# Minibinder design review: a HicB-like antitoxin

The target was the HicB-like antitoxin of toxin-antitoxin system domain-containing protein.

Target sequence: MKHKLLNFSVIIEQDEDGMYIVKAPDIRGCYTQGKTIDQAMERIKEAIQVCIEADREEEIKPLKFIGVAQLEVKV

Starting binder sequence: NEDIRFLKIVINKLEKLLSSTNKKEIKKNLENIYELVESEKDKIDKQIIRVLKMTAKILIKQVLEMKLKHFKKTLQFYIDIIKKVLEKAKRRAQ

Structure prediction before any mutation:
Amino acid sequence: MKHKLLNFSVIIEQDEDGMYIVKAPDIRGCYTQGKTIDQAMERIKEAIQVCIEADREEEIKPLKFIGVAQLEVKV
Amino acid sequence: NEDIRFLKIVINKLEKLLSSTNKKEIKKNLENIYELVESEKDKIDKQIIRVLKMTAKILIKQVLEMKLKHFKKTLQFYIDIIKKVLEKAKRRAQ
């Protein structure tokens, strides 16, 4: 057993061109795109793996997931 | 320091791709970067080599699969990761 499993929260959105955008809030600036949700999810997993490898001496610790909400704000 | 010098070389090569308008040219340059990284694997820190190889393979796979503007955002994200690796290498050399 040489692999550690970590749970990263991701946010899935779709832009005006229909491209799926997946973001990993626990890693600054970490997001990917894909034509399908599956493709974007595979790509965000790859991006997270590179970040972990780049920070081998520091342990990346995702925050505990509690929930997601959408808020309406008058501006 | 060989790690620092090599990281700067790779970062510069990747940053030049941000101004390219030809995805096939970008893919070829990424393949050349992958071969360069492989050729230096015995001289450079293994963690650095792993990050660079992983990055090059990911970018090679994706460059023809998305519009250039989306690919360049992906490219910039990976350049930033490698820049963090460079900064860590600089701190260790002090």

All structures and binding changes were computed rather than measured, with each outcome reflecting how a structure prediction model rated the variant's interface.

## 1. p.His70Tyr

The mutation p.His70Tyr, in binder helix 4, was predicted to strengthen binding and entered the parent sequence. Histidine had rested against target Met19 and Gln33. Tyrosine kept that packing and added hydrogen bonds to target Asp15 and Asp17, plus a backbone hydrogen bond to Gln33. Its longer reach and hydroxyl donor probably suited this acidic patch.

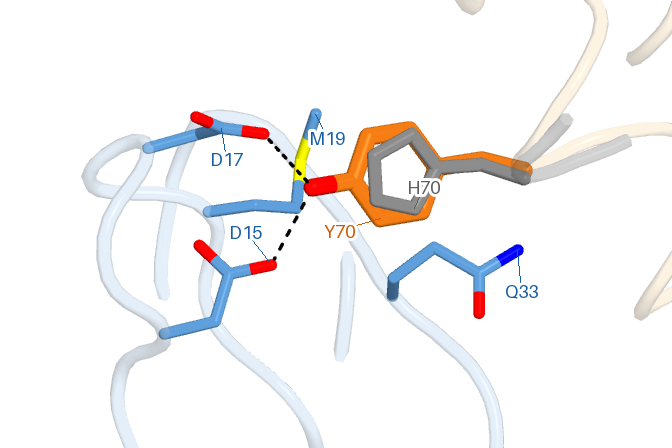
Close-up of p.His70Tyr, with the old side chain gray, the new one orange, and target Asp15, Asp17, Met19 and Gln33 blue. In every panel, a dashed line is a polar contact in that particular model; the text counts only contacts that most of the models share.

## 2. p.Lys73Arg

Predicted binding was about the same with p.Lys73Arg, so the parent sequence kept lysine. Both residues lay against target Tyr31 from helix 4, and one long, positive side chain apparently served as well as the other in this setting.

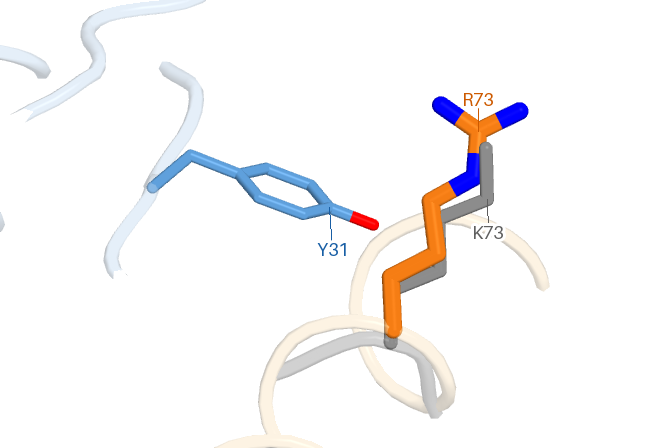
Binder p.Lys73Arg beside target Tyr31.

## 3. p.Glu65Trp

In the loop between binder helices 3 and 4, p.Glu65Trp was predicted to weaken binding and was dropped. Glutamate had formed a salt bridge with target Arg43, whereas tryptophan only grazed target Lys35 and Arg43. The large neutral ring seemed to offer too little packing to replace the charge pair.

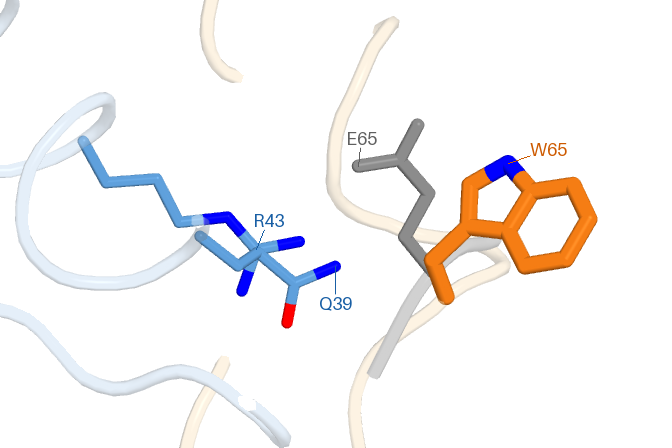
Binder p.Glu65Trp with target Gln39 and Arg43.

## 4. p.Lys88Arg

The helix 4 variant p.Lys88Arg left predicted binding essentially unchanged and was not retained. Lysine's salt bridge with target Asp55 gave way to a hydrogen bond to the backbone of target Ala54 and packing against Arg56. The gains and the loss may have balanced.

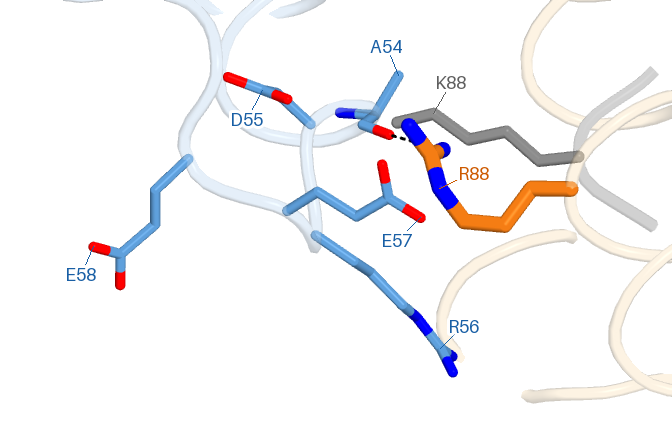
Binder p.Lys88Arg alongside target Ala54 through Glu58.

## 5. p.Tyr78Ile

A large weakening of binding was predicted for p.Tyr78Ile, which was discarded. From helix 4, tyrosine had packed against target Ala47 and Val50 and hydrogen-bonded to the Ala47 backbone. Isoleucine made no lasting contact with the target, and binder Tyr70 also lost its bond to target Asp17. Although hydrophobic, isoleucine was probably too short to reach the target helix, and it had no hydroxyl to offer.

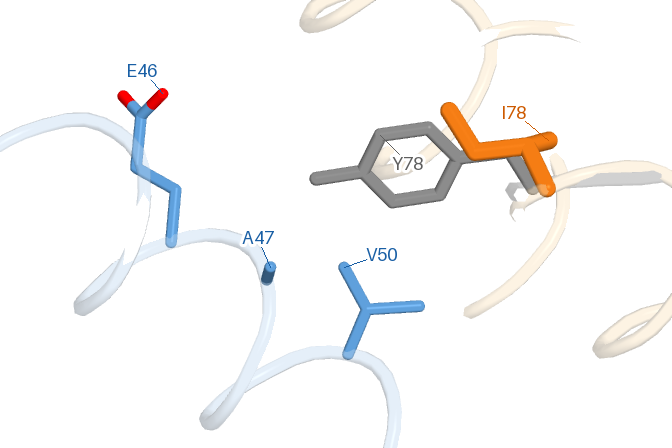
Binder p.Tyr78Ile with target Glu46, Ala47 and Val50.

## 6. p.Gln62Glu

With p.Gln62Glu in helix 3, predicted binding held steady and the parent sequence stayed as it was. Glutamine had leaned on target Arg43 and hydrogen-bonded to target Glu46. Glutamate kept the packing and formed a salt bridge with Arg43, but brought its negative charge close to Glu46. Repulsion and the lost hydrogen bond plausibly offset the new attraction.

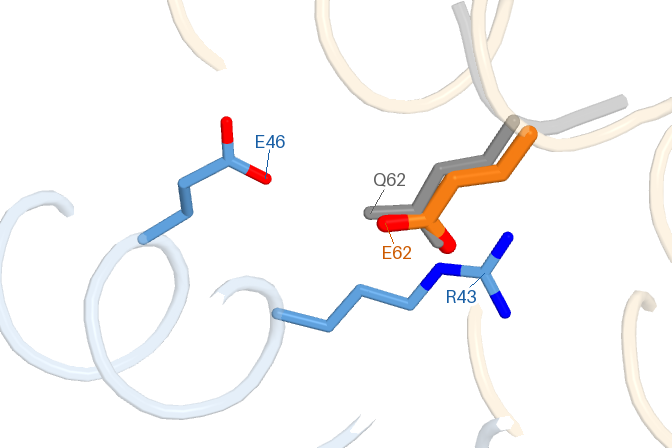
Binder p.Gln62Glu near target Arg43 and Glu46.

## 7. p.Tyr70Val

Binding was predicted to weaken with p.Tyr70Val, so tyrosine stayed. Valine still touched target Gln33 but gave up the Met19 packing and the hydrogen bonds to Asp15, Asp17 and Gln33. Nearby, binder Lys69 lost its salt bridge with target Asp17, and binder Thr74 its hydrogen bond to target Gln33. The larger ring may therefore have helped to seat its neighbors.

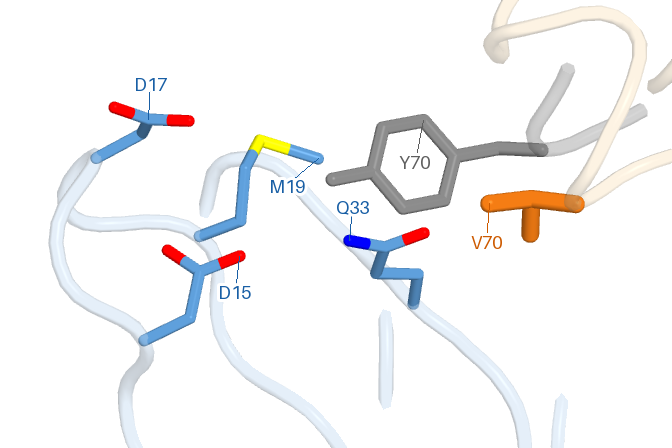
Binder p.Tyr70Val with target Asp15, Asp17, Met19 and Gln33.

## 8. p.Phe77Met

The helix 4 mutation p.Phe77Met was predicted to strengthen binding and joined p.His70Tyr in the parent sequence. Phenylalanine had contacted target Gly29, Cys30, Ala47 and Cys51. Methionine lay against target Tyr31 instead, while binder Lys84 gained a hydrogen bond to the backbone of target Arg28. Despite its narrower footprint, the flexible nonpolar chain may have let the helix settle better against this target loop.

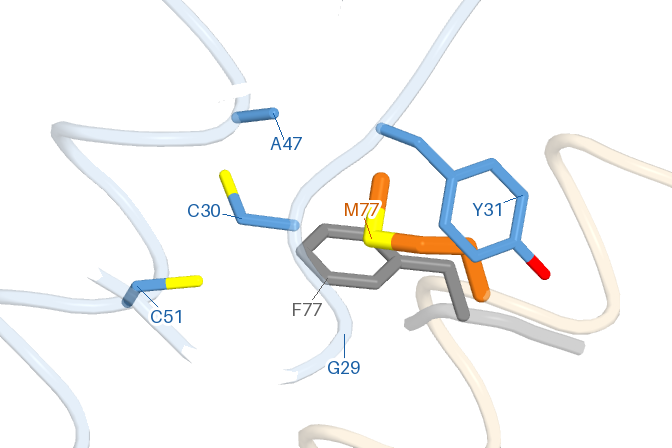
Binder p.Phe77Met among target Gly29, Cys30, Tyr31, Ala47 and Cys51.

## 9. p.Met77His

At the same position, p.Met77His was predicted to weaken binding sharply and was rejected. Histidine exchanged the packing against target Tyr31 for a hydrogen bond to the Gly29 backbone. Binder Gln47, Gln62 and Lys84 lost hydrogen bonds to target Ala54, Glu46 and Arg28, respectively, although binder Lys88 gained a salt bridge with target Glu57. Since phenylalanine and methionine are both nonpolar, the cost of burying a polar ring was a plausible cause.

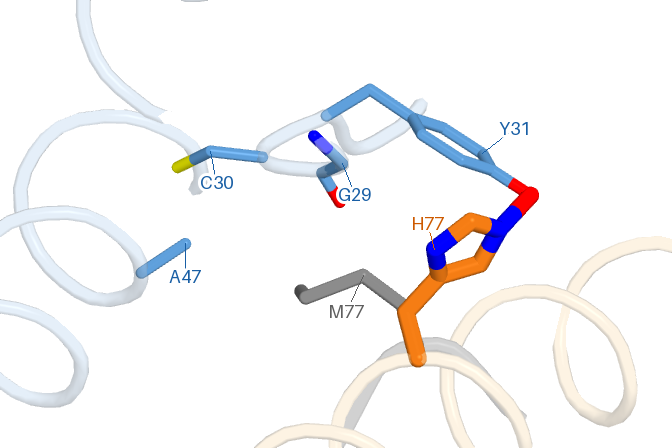
Binder p.Met77His with target Gly29, Cys30, Tyr31 and Ala47.

## 10. p.Ile81Val

Little change in binding was predicted for p.Ile81Val in helix 4, and isoleucine remained. It had packed against target Val50 and Cys51, while the shorter valine only brushed these residues and Ala54. Close packing here appeared dispensable, at least for so small a hydrophobic substitution.

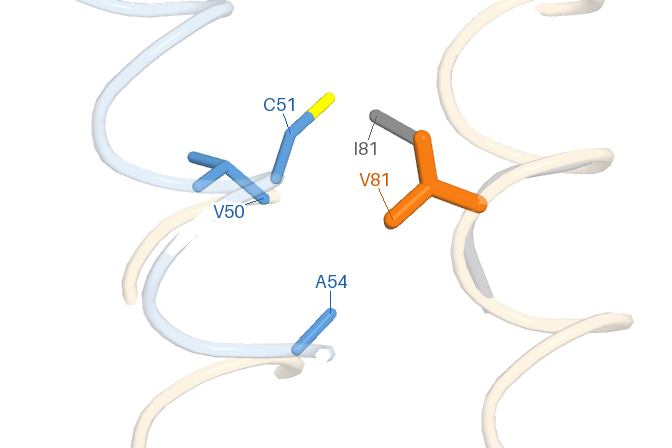
Binder p.Ile81Val near target Val50, Cys51 and Ala54.

## 11. p.Lys73Arg

On the parent sequence now carrying Met77, p.Lys73Arg was predicted to strengthen binding and was adopted. Lysine had made glancing contact with target Tyr31 and Gln33, and arginine added only a faint touch on Ile21, so local contacts did not explain the gain. Farther away, binder Asp45 formed a salt bridge with target Arg56, which traded a like-charge encounter with binder Arg50 for one with binder Arg92 that included packing. The mutation had been neutral alongside Phe77, suggesting that its value depended on the surrounding sequence.

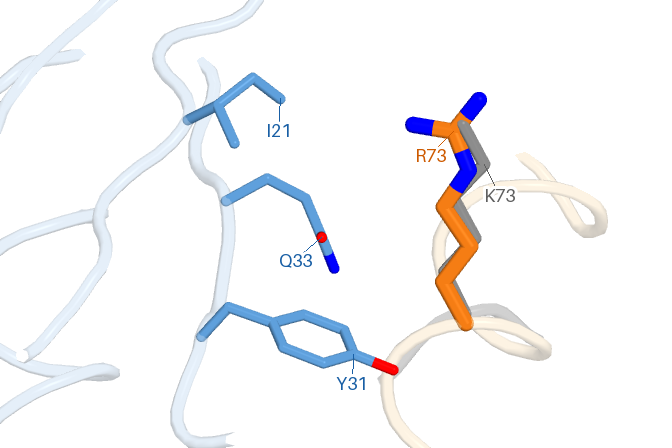
Binder p.Lys73Arg with target Ile21, Tyr31 and Gln33.

## 12. p.Arg73Gly

Removing the side chain through p.Arg73Gly was predicted to weaken binding, and arginine was kept. Its light contacts with target Ile21, Tyr31 and Gln33 were replaced by a backbone hydrogen bond to Tyr31. Binder Arg92 also exchanged packing against target Arg56 for a salt bridge with Glu57. Glycine is a poor helix former and may have loosened helix 4.

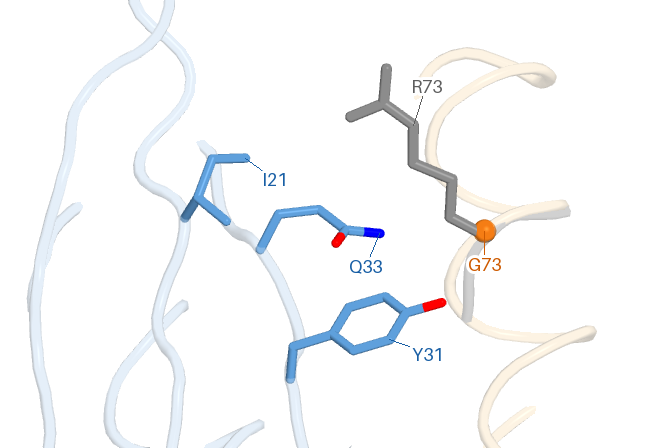
Binder p.Arg73Gly beside target Ile21, Tyr31 and Gln33.

## 13. p.Met54Lys

The helix 3 variant p.Met54Lys roughly matched the parent sequence in predicted binding and was not carried forward. Methionine had lain across target Gln49, Val50 and Glu53, whereas lysine formed a salt bridge with Glu53. This partly polar surface seemed to accept either packing or charge pairing.

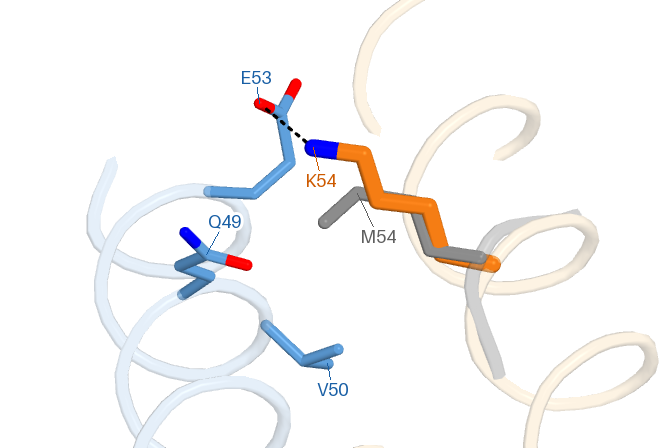
Binder p.Met54Lys with target Gln49, Val50 and Glu53.

## 14. p.Tyr70His

The reversion p.Tyr70His was predicted to weaken binding and was set aside. Histidine preserved the contacts with target Asp17, Met19 and Gln33 but lost the hydrogen bond to Asp15. Binder Arg73 and Lys88 gained salt bridges with target Asp15 and Glu58, respectively, while binder Arg92 lost its packing against target Arg56. Of the residues tried at position 70, only tyrosine bonded to Asp15, which may account for its advantage.

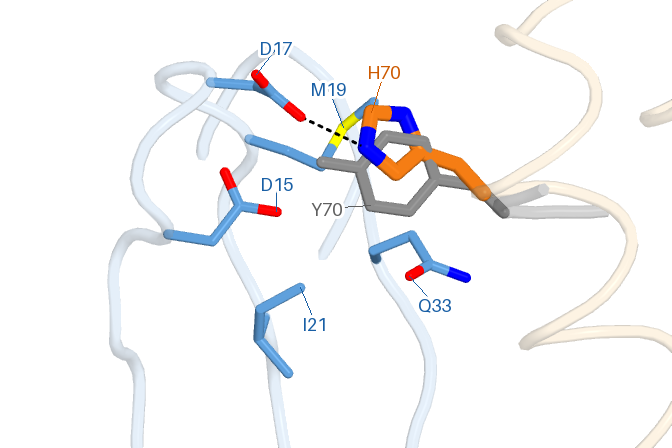
Binder p.Tyr70His among target Asp15, Asp17, Met19, Ile21 and Gln33.

## 15. p.Glu65Arg

Weaker binding was predicted for the charge reversal p.Glu65Arg, so glutamate remained. The salt bridge with target Arg43 dwindled to a marginal contact, and binder Met77 and Arg92 lost packing against target Cys30 and Arg56, respectively. Together with the tryptophan variant, this suggested that the binder loop needed a negative charge opposite Arg43.

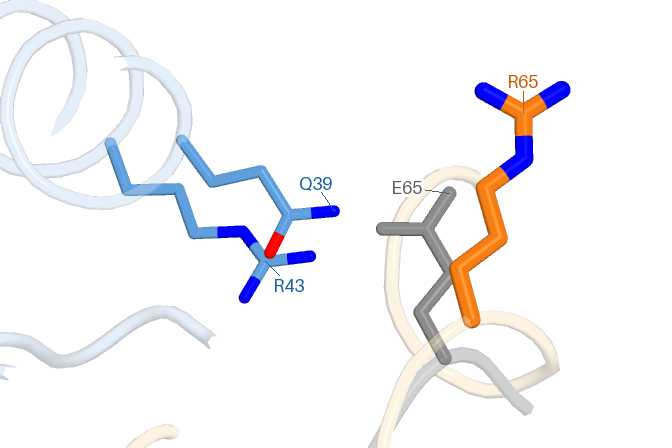
Binder p.Glu65Arg near target Gln39 and Arg43.

## 16. p.Thr74His

In helix 4, p.Thr74His was predicted to weaken binding greatly and was not kept. Threonine had hydrogen-bonded to target Gln33. Histidine did too, adding a bond to that residue's backbone and packing against Thr32 and Gln33. However, binder Gln62 lost its contacts with target Arg43 and Glu46, and target Arg56 lost its salt bridge with binder Asp45 and came near the like charge of binder Arg50. The bulkier ring may have shifted the binder, gaining local contacts at the expense of distant ones.

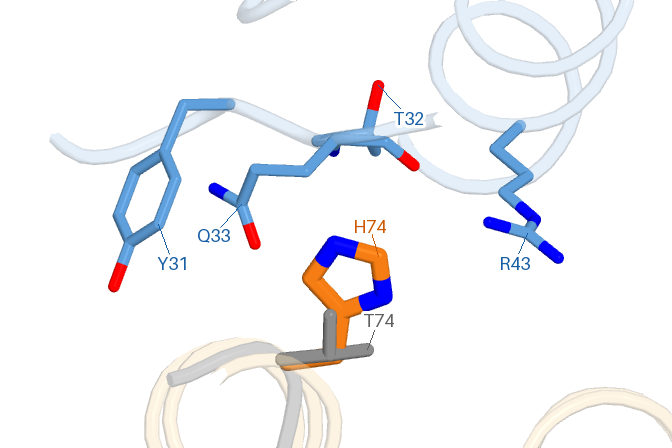
Binder p.Thr74His with target Tyr31, Thr32, Gln33 and Arg43.

## The resulting design and what the target favored

The best design carried p.His70Tyr + p.Lys73Arg + p.Phe77Met. It had a confidently modelled interface and was predicted to bind far more strongly than the starting design.

Final binder sequence: NEDIRFLKIVINKLEKLLSSTNKKEIKKNLENIYELVESEKDKIDKQIIRVLKMTAKILIKQVLEMKLKYFKRTLQMYIDIIKKVLEKAKRRAQ

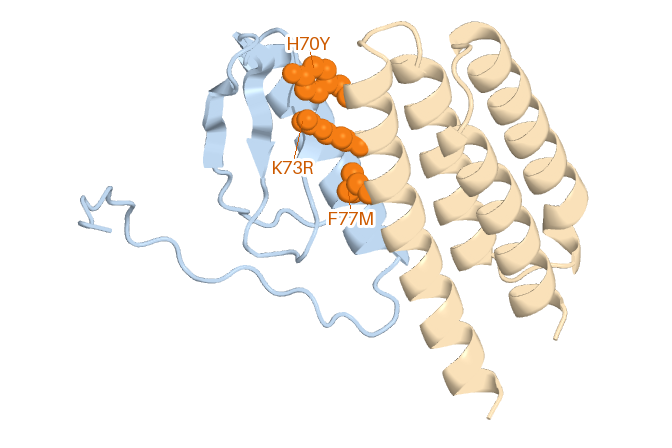
The final complex, with the target pale blue, the binder pale orange and the mutated side chains as orange spheres.

The predictions favored an interface carried largely by binder helix 4. They preferred tyrosine at 70, spanning target Asp15, Asp17, Met19 and Gln33, and a small hydrogen-bonding threonine at 74. Flexible, nonpolar methionine did best at 77 beside target Cys30 and Tyr31, as did a long aromatic tyrosine at 78 against target Ala47 and Val50. Arginine at 73 helped once Met77 was present, and in the preceding loop, acidic Glu65 was the preferred partner for target Arg43.

Binder positions 54, 62, 81 and 88 each tolerated the substitution tried, without predicted benefit. The predictions most strongly disfavored histidine at 74 or 77 and isoleucine at 78. They also argued against shorter side chains at 70, glycine at 73 and loss of the negative charge at 65.